Side-chain replacements in a minibinder against a DUF123 domain-containing protein

The starting design is a 64-residue minibinder that sets its second and third helices against a DUF123 domain-containing protein from the Chlorobium/Pelodictyon group.

Target sequence: MSELQCTILGEGCRMGTYILFIRLKAPLLIPFGRFMGGRPVEAPEGDYVYVGSALGERASGSPLALRLLRHASRSGKKPAHPIRRLMLREFQAAGLTSGPSARHPLKHLRWHVDYLLERREAELFRVIAIRSPLRLEDALSVVLNTHPAAEALAPRLGAQDRKQGAHLLRLYDTAAVMADMENAALHLTGN

Starting design: MNLNPTREELVGLTWFEQFDIFLTLNTLATATKYDDSDEGKDIRASHLFVEKNILEIYAELKKQ

The two are predicted to dock like this:
């Protein structure tokens, strides 16, 4: 059970690429910050996937663990996603953290996925963390944008400055996409 | 595996076959990023071609 919720792939560093799986329990209208000029995007009830990167410059840092623990948090005094406690244990066991986090979790919304994860109707229910100094995000986005069971809510949603493809997509077959994304990550890391 | 497929060849493949070709090309393009030989250039060109075409194929398919 817990290994299925938090999967850690790769080795040899504390940076990399990650995949988030999110369940939305009710339909929402979400303004994703300044995306589409602040116009809300319709988000139907169901499952979603997001791919992102945490590639740090400092050898002493823990950019992947810190990014993922931030995604598992909400702003202010809102309760964190339940998976966060499991993530803390798994990241410590895998050596993904370099020491005690000095900072209390202070979150302000920045990434597009933040606006979804902030909602009480949203639950982060699985994380795949991929330890690698290579930026694998764009290749994984191509896999998602070509996947028959995934569809972006809007073009380029979740992307930063790339022209191609979305990085936040709705799922129509969650088990298939989870398996295929894990297989893609293994392929990309030489397994 | 054909690492230099035409668009017509890509359309005739399953998603898993397209996936395998694309991910293989992505790895090779990364490994040959600074390779100025004709072979390195061909790999990176095929990577971009395959990426563009599978994105277009599935964008069209998903509209139907």
């Amino acid at each position: 059970m817990s290994e299925l919720q938090c999967t850690i792939l790769g080795e040899g560093c504390r940076m990399g690429t990650y995949i988030l799986f999110i369940r939305l329990k009710a339909p929402l209208l979400i303004p994703f910050g300044r995306f589409m000029g602040g116009r809300p995007v319709e988000a139907p009830e169901g499952d979603y996937v997001y791919v992102g990167s945490a590639l740090g410059e400092r050898a002493s840092g823990s950019p992947l663990a810190l990014r993922l623990l931030r995604h598992a948090s909400r702003s202010g005094k809102k309760p964190a996603h339940p998976i966060r406690r499991l993530m803390l244990r798994e990241f410590q066991a895998a050596g993904l953290t370099s020491g005690p986090s000095a900072r209390h979790p202070l979150k302000h919304l920045r990434w597009h996925v933040d606006y979804l994860l902030e909602r009480r109707e949203a639950e982060l229910f699985r994380v795949i963390a991929i330890r690698s100094p290579l930026r694998l995000e764009d290749a994984l986005s191509v896999v998602l944008n070509t996947h028959p069971a995934a569809e972006a809510l809007a073009p380029r949603l979740g992307a930063q400055d790339r022209k191609q493809g979305a990085h936040l997509l709705r799922l129509y077959d969650t088990a298939a996409v989870m398996a295929d994304m894990e297989n893609a990550a293994l392929h990309l890391t030489g397994n | 595996m054909n690492l230099n497929p035409t668009r017509e060849e890509l359309v005739g493949l399953t998603w898993f076959e397209q996936f395998d070709i694309f991910l293989t090309l992505n790895t090779l393009a990364t490994a040959t990023k600074y390779d100025d030989s004709d072979e390195g250039k061909d790999i990176r060109a095929s990577h971009l071609f395959v990426e563009k075409n599978i994105l277009e194929i599935y964008a069209e398919l998903k509209k139907q």

All structures and outcomes here are computed predictions, and none comes from an assay.

On the binder's second helix, Trp15, Phe16, Phe19, Phe22 and Leu23 cover a largely nonpolar target surface around Val142, Val143 and Ala184, bordered by Asp180 and His187. On the third helix, Glu51, Ile54, Leu55 and Tyr58 lie along target Val142 and Thr146, while the binder's Lys62 reaches the backbone of the following target loop. Each variant is compared with the parent sequence, meaning the best design up to that point.

1. What does Y58R do on the binder's third helix, where Tyr58 rests against target Thr146? Result: The variant ranks better and becomes the parent sequence. Arg58 keeps the Thr146 contact and binder Leu55 now shares it, while binder Asp20 loses its hydrogen bond to target His187. A flexible polar side chain may let the helix settle more comfortably than an aromatic ring does.

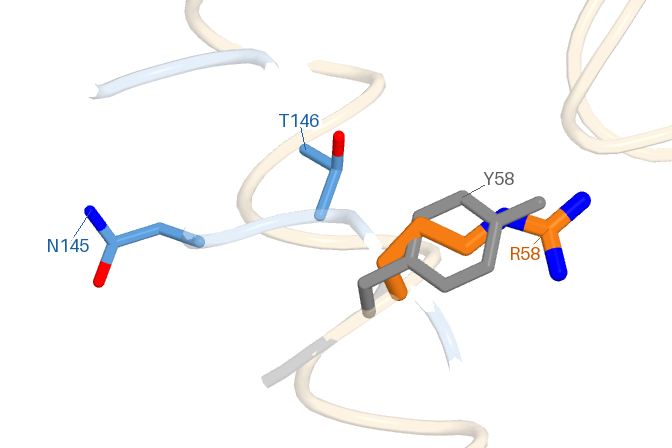
Y58R beside target Asn145 and Thr146, with the old side chain in gray, the new one in orange and target residues in blue. In every panel, a dashed line is a polar contact in that particular model; a bond that most other predictions lack is treated as absent in the text.

2. How does R58Q fare, removing the charge from the binder residue that leans on target Thr146? Result: The ranking is about the same, so Arg58 stays. Glutamine also meets Thr146, which suggests that a positive charge is not essential here.

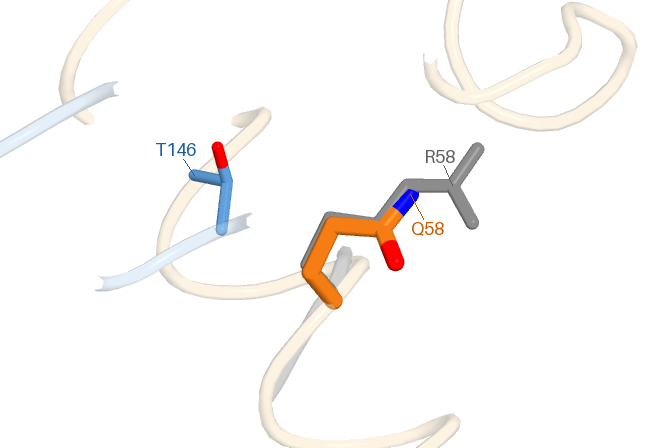
R58Q next to target Thr146.

3. What follows from F22S, on the second helix, where binder Phe22 covers target Ala139 and Val142? Result: This variant ranks far worse. Serine only grazes Val142 and no longer reaches Ala139. It is probably too small and polar to cover this hydrophobic patch.

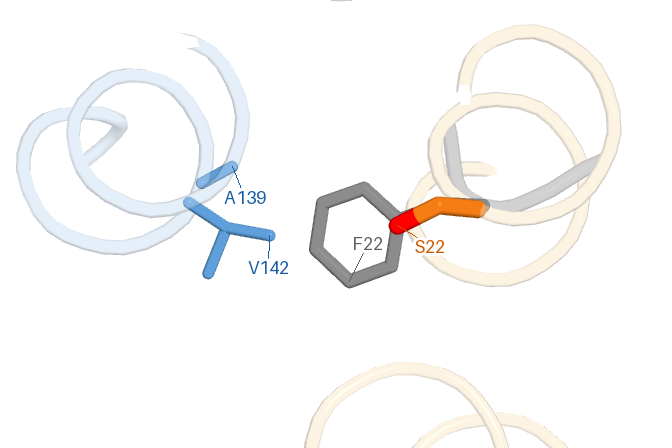
F22S with target Ala139 and Val142.

4. Binder Ile54 sits against target Val142 and Thr146, so what is the effect of I54M? Result: It ranks worse. Methionine keeps only Thr146. Binder Leu55 also leaves Val142, and binder Lys62 loses hydrogen bonds to the target backbone, although binder Arg58 gains some. The longer side chain may unsettle the third helix.

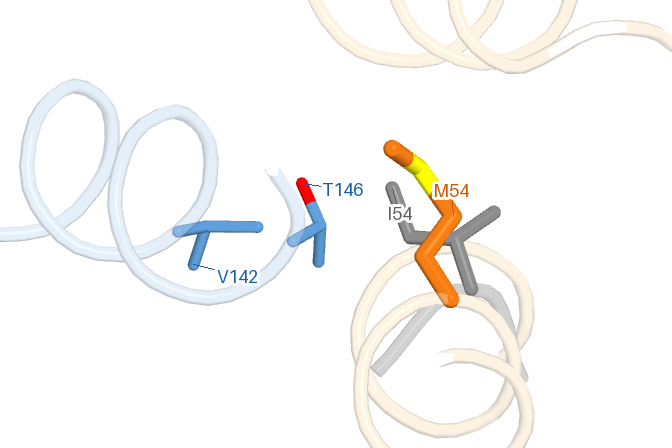
I54M with target Val142 and Thr146.

5. What happens with F16H, where binder Phe16 lies against the acidic target residue Asp180? Result: The design ranks better, and His16 joins Arg58 in the parent sequence. Histidine keeps the contact and adds a hydrogen bond to Asp180, likely suiting a carboxylate better than a nonpolar ring does. Elsewhere, binder Phe22 reaches target Val143, and binder Thr27 and the Leu23 backbone form hydrogen bonds with target His187.

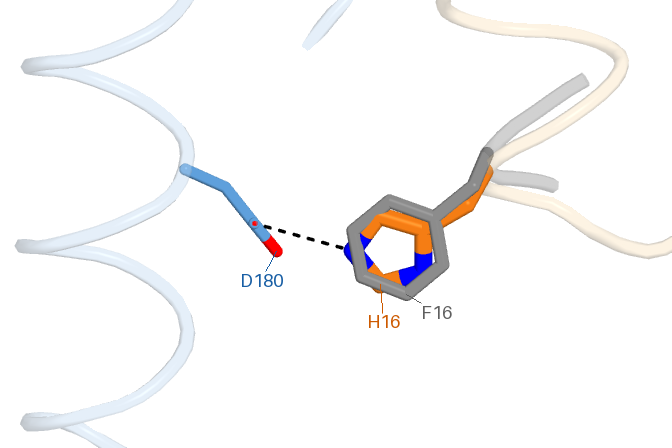
F16H beside target Asp180.

6. Binder Lys62 donates hydrogen bonds to the backbone of target Asn145, His147 and Ala150. What does reversing its charge with K62E do? Result: The variant ranks worse. Glutamate merely brushes target Ala150 and Glu151. It cannot donate hydrogen bonds to backbone carbonyls, and new bonds from binder Arg58 to the loop apparently do not compensate.

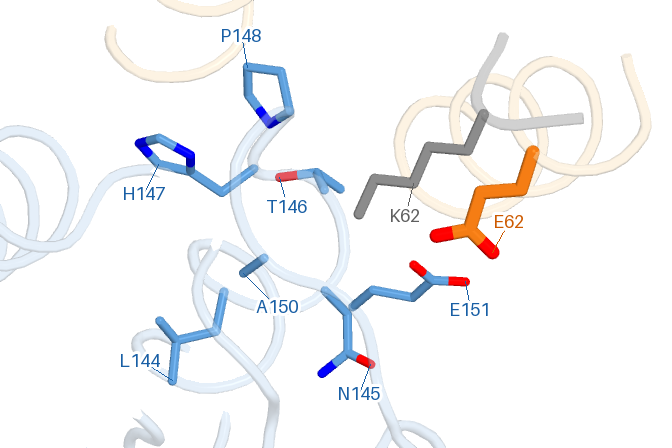
K62E along the target segment from Leu144 to Glu151.

7. How does W15K compare, given that binder Trp15 touches target Val143, Thr146, His147, Pro148 and Asp180 and hydrogen-bonds to Thr146? Result: It ranks far worse. Lysine retains His147 and Pro148 and forms a salt bridge with Asp180, but gives up Val143 and Thr146. Placing a charge in this partly nonpolar site may cost more than the salt bridge returns.

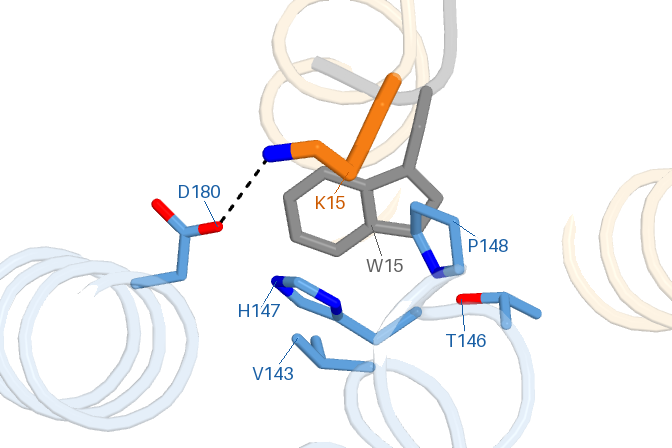
W15K among target Val143, Thr146, His147, Pro148 and Asp180.

8. What comes of E51Y, on the third helix, where binder Glu51 contacts target Val142? Result: The design ranks far worse. Tyrosine still meets Val142, but binder Leu55 loses that contact, and binder Phe22 and Thr27 lose theirs with target Val143 and His187. The ring may crowd its neighbours. Charge could also matter, since Glu51 forms a salt bridge with target Arg162 in the starting model.

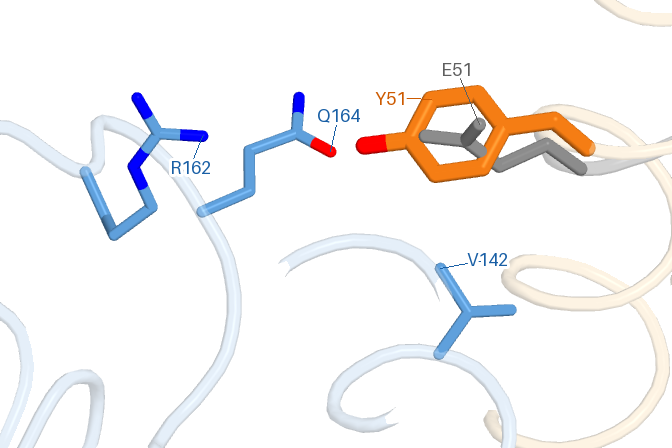
E51Y with target Val142, Arg162 and Gln164.

9. In the current parent sequence, binder Ile54 rests on target Thr146. What if I54E puts an acid there? Result: The variant ranks far worse. Glutamate hardly reaches Thr146, and binder Lys62 loses its bonds to target Asn145 and His147. A carboxylate is probably a poor substitute for a compact side chain lying against the target helix.

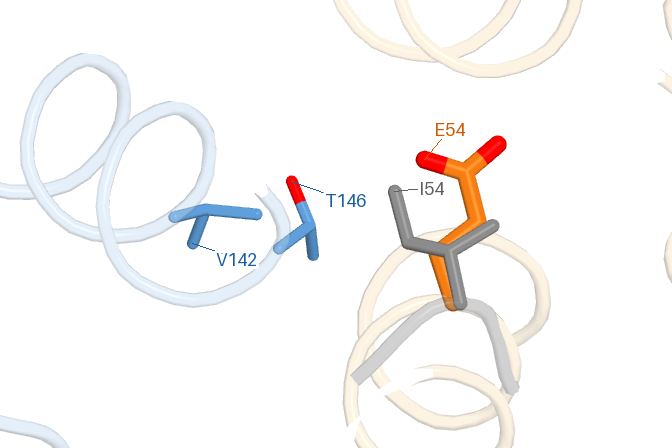
I54E near target Val142 and Thr146.

10. And what of I54N, which offers target Thr146 a neutral amide in place of binder Ile54? Result: This too ranks far worse. Asparagine makes only a marginal contact with Thr146. Charge alone therefore seems not to explain the position's preferences, and shape or polarity probably contributes.

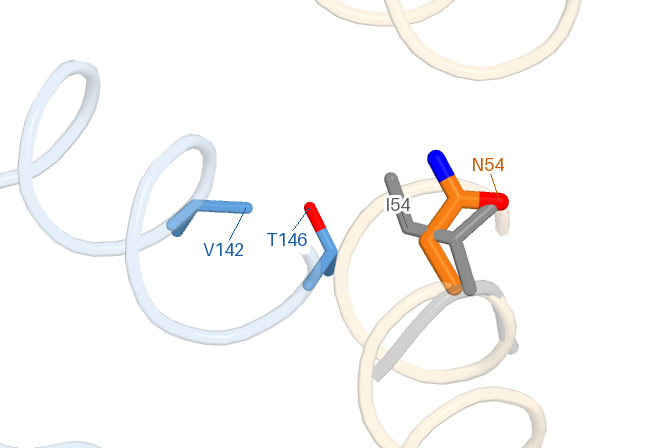
I54N near target Val142 and Thr146.

11. Binder Leu23 nestles against target Ala184, His187 and Leu188, with a backbone hydrogen bond to His187. How does L23F fare? Result: It ranks far worse. Phenylalanine touches the same residues and adds target Val143, but binder Phe22 loses Val143, and the hydrogen bonds from binder positions 23 and 27 to His187 disappear. The ring may be too bulky for this space.

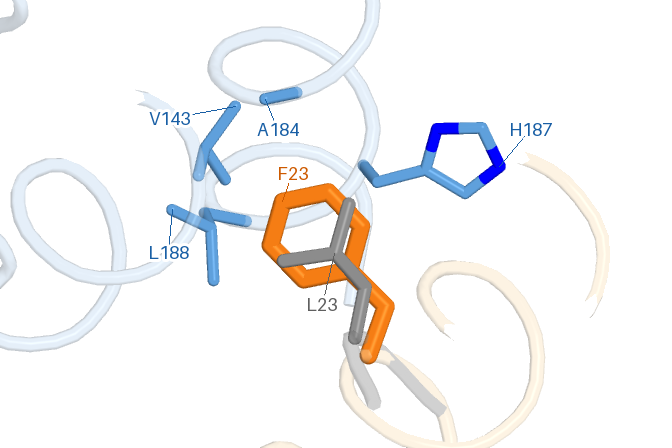
L23F among target Val143, Ala184, His187 and Leu188.

12. What does L55Q change, where binder Leu55 spans target Val142 and Thr146? Result: The replacement ranks worse. Glutamine reaches both residues, so the difference may lie in chemistry: an amide is a less suitable partner than leucine for their methyl groups.

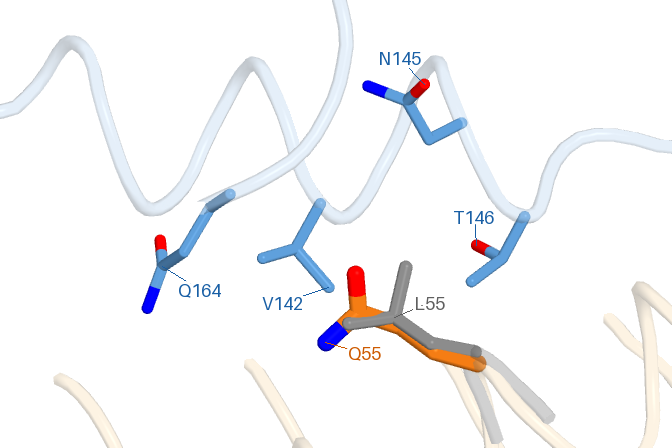
L55Q with target Val142, Asn145, Thr146 and Gln164.

13. What happens when W15L replaces binder Trp15, with its broad contact from target Val143 to Pro148 and its hydrogen bonds to Thr146? Result: The ranking is essentially unchanged, and Trp15 stays. Leucine touches only target Pro148, while binder Phe19 picks up target His147. Set beside W15K, this suggests that nonpolar character matters more here than the tryptophan's size or hydrogen bonds.

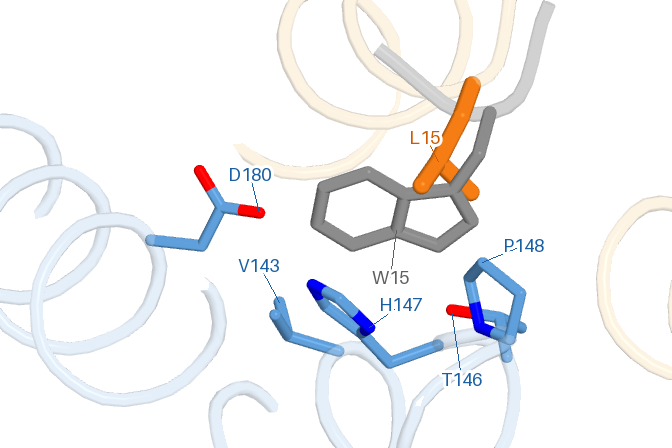
W15L among target Val143, Thr146, His147, Pro148 and Asp180.

14. How does L55H do, placing a polar ring where binder Leu55 meets target Val142 and Thr146? Result: It ranks worse. Histidine preserves both contacts, though binder Lys62 loses its bond to target Asn145. As with glutamine, the likely drawback is polarity against a surface that suits a hydrocarbon side chain.

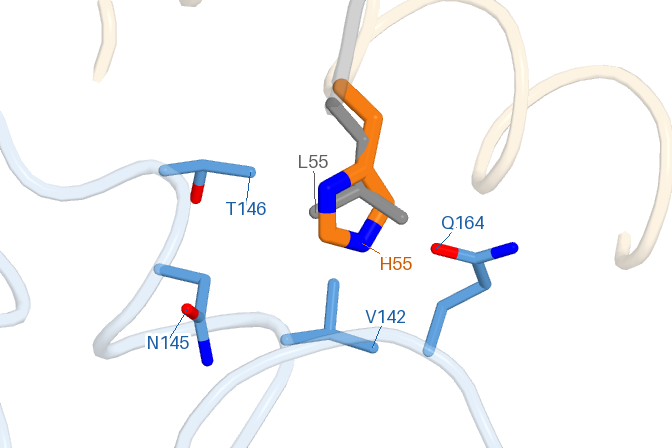
L55H with target Val142, Asn145, Thr146 and Gln164.

15. What is the effect of K62T, where binder Lys62 bonds to the backbone of target Asn145, His147 and Ala150? Result: The design ranks worse. Threonine makes no lasting contact with the target, and binder Arg58 again bonds to the loop instead. Since a neutral residue and an acidic one both fall short, lysine's reach and amino group appear to be what counts.

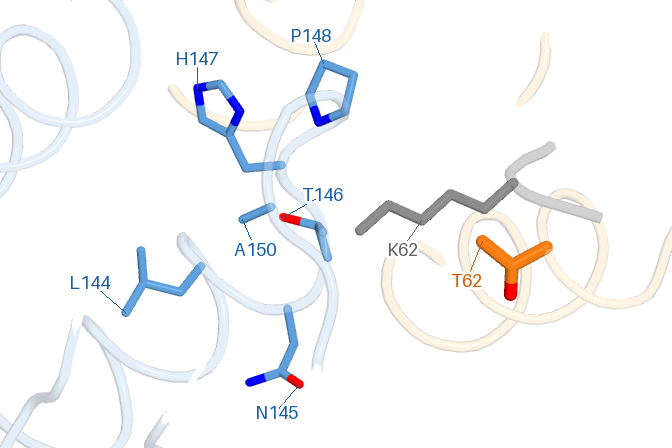
K62T along target Leu144 to Pro148 and Ala150.

16. Binder Phe19 lies on target Val143 and Ala184. What does F19V do to the ranking? Result: The variant ranks better, and Val19 is carried into the parent sequence. Valine touches only Val143, binder Asn26 gains target Leu188, and some neighbouring contacts are lost. The contacts do not explain the gain, though a smaller side chain might ease crowding.

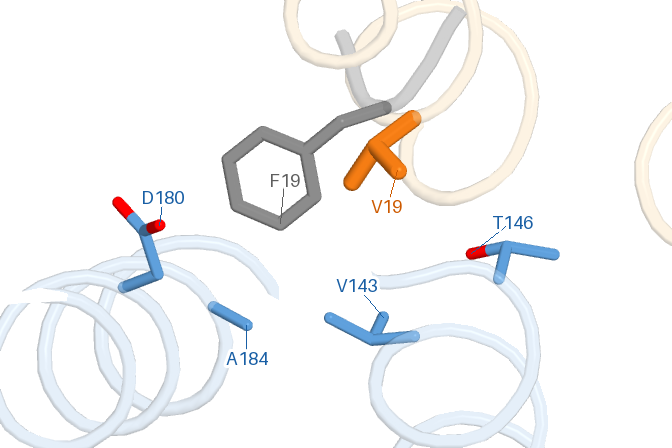
F19V with target Val143, Thr146, Asp180 and Ala184.

17. In this parent sequence, binder Ile54 touches both target Val142 and Thr146. How does I54T compare? Result: The two rank about level, so Ile54 remains. Threonine contacts only Thr146. Unlike methionine, glutamate and asparagine, it shares isoleucine's branching at the beta carbon, so that compact shape may be what matters, although those variants had different parent sequences.

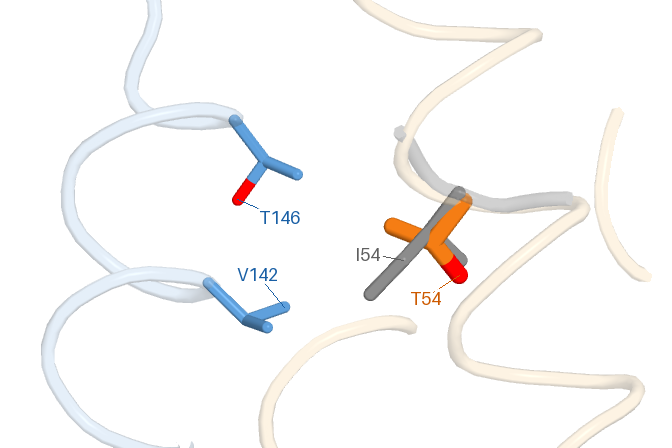
I54T beside target Val142 and Thr146.

18. With Val19 nearby in the binder, what does L23F do where Leu23 now contacts target Val143, Ala184, His187 and Leu188? Result: It ranks worse. Phenylalanine keeps those contacts, but binder His16 loses its hydrogen bond to target Asp180, and binder Val19 and Asn26 part from target Val143 and Leu188. Again the ring seems to fit at its neighbours' expense.

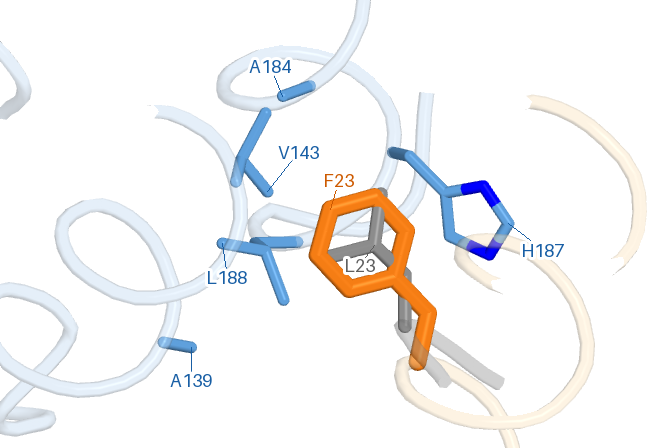
L23F among target Ala139, Val143, Ala184, His187 and Leu188.

The best design overall is F16H/F19V/Y58R. It ranks far better than the starting design, and its interface is predicted with confidence.

Final sequence: MNLNPTREELVGLTWHEQVDIFLTLNTLATATKYDDSDEGKDIRASHLFVEKNILEIRAELKKQ

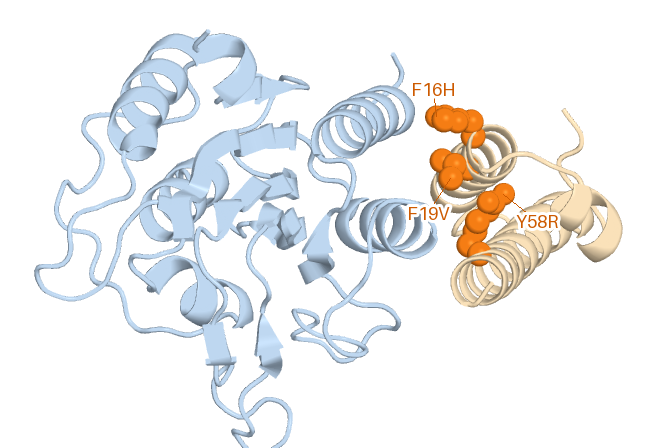
The whole final complex, with the target in pale blue, the binder in pale orange and the side chains of F16H/F19V/Y58R as orange spheres.

What does this target want from a binder? The predictions favor a well-fitted nonpolar face over target Ala139, Val142, Val143, Ala184 and Leu188. On the binder's second helix, that means phenylalanine at 22, leucine rather than phenylalanine at 23, the smaller valine at 19, and a hydrophobic residue at 15, where tryptophan and leucine rank alike. On the third helix, they favor a beta-branched isoleucine or threonine at 54 and leucine at 55, facing target Thr146.

Around that face, the predictions favor polar binder residues: histidine at 16 to bond with target Asp180, glutamate at 51, arginine or glutamine at 58, and lysine at 62 to reach the target loop's backbone. The replacements to avoid are lysine at 15, serine at 22, aromatic bulk at 23 or 51, methionine, glutamate or asparagine at 54, polar residues at 55, and short or acidic ones at 62.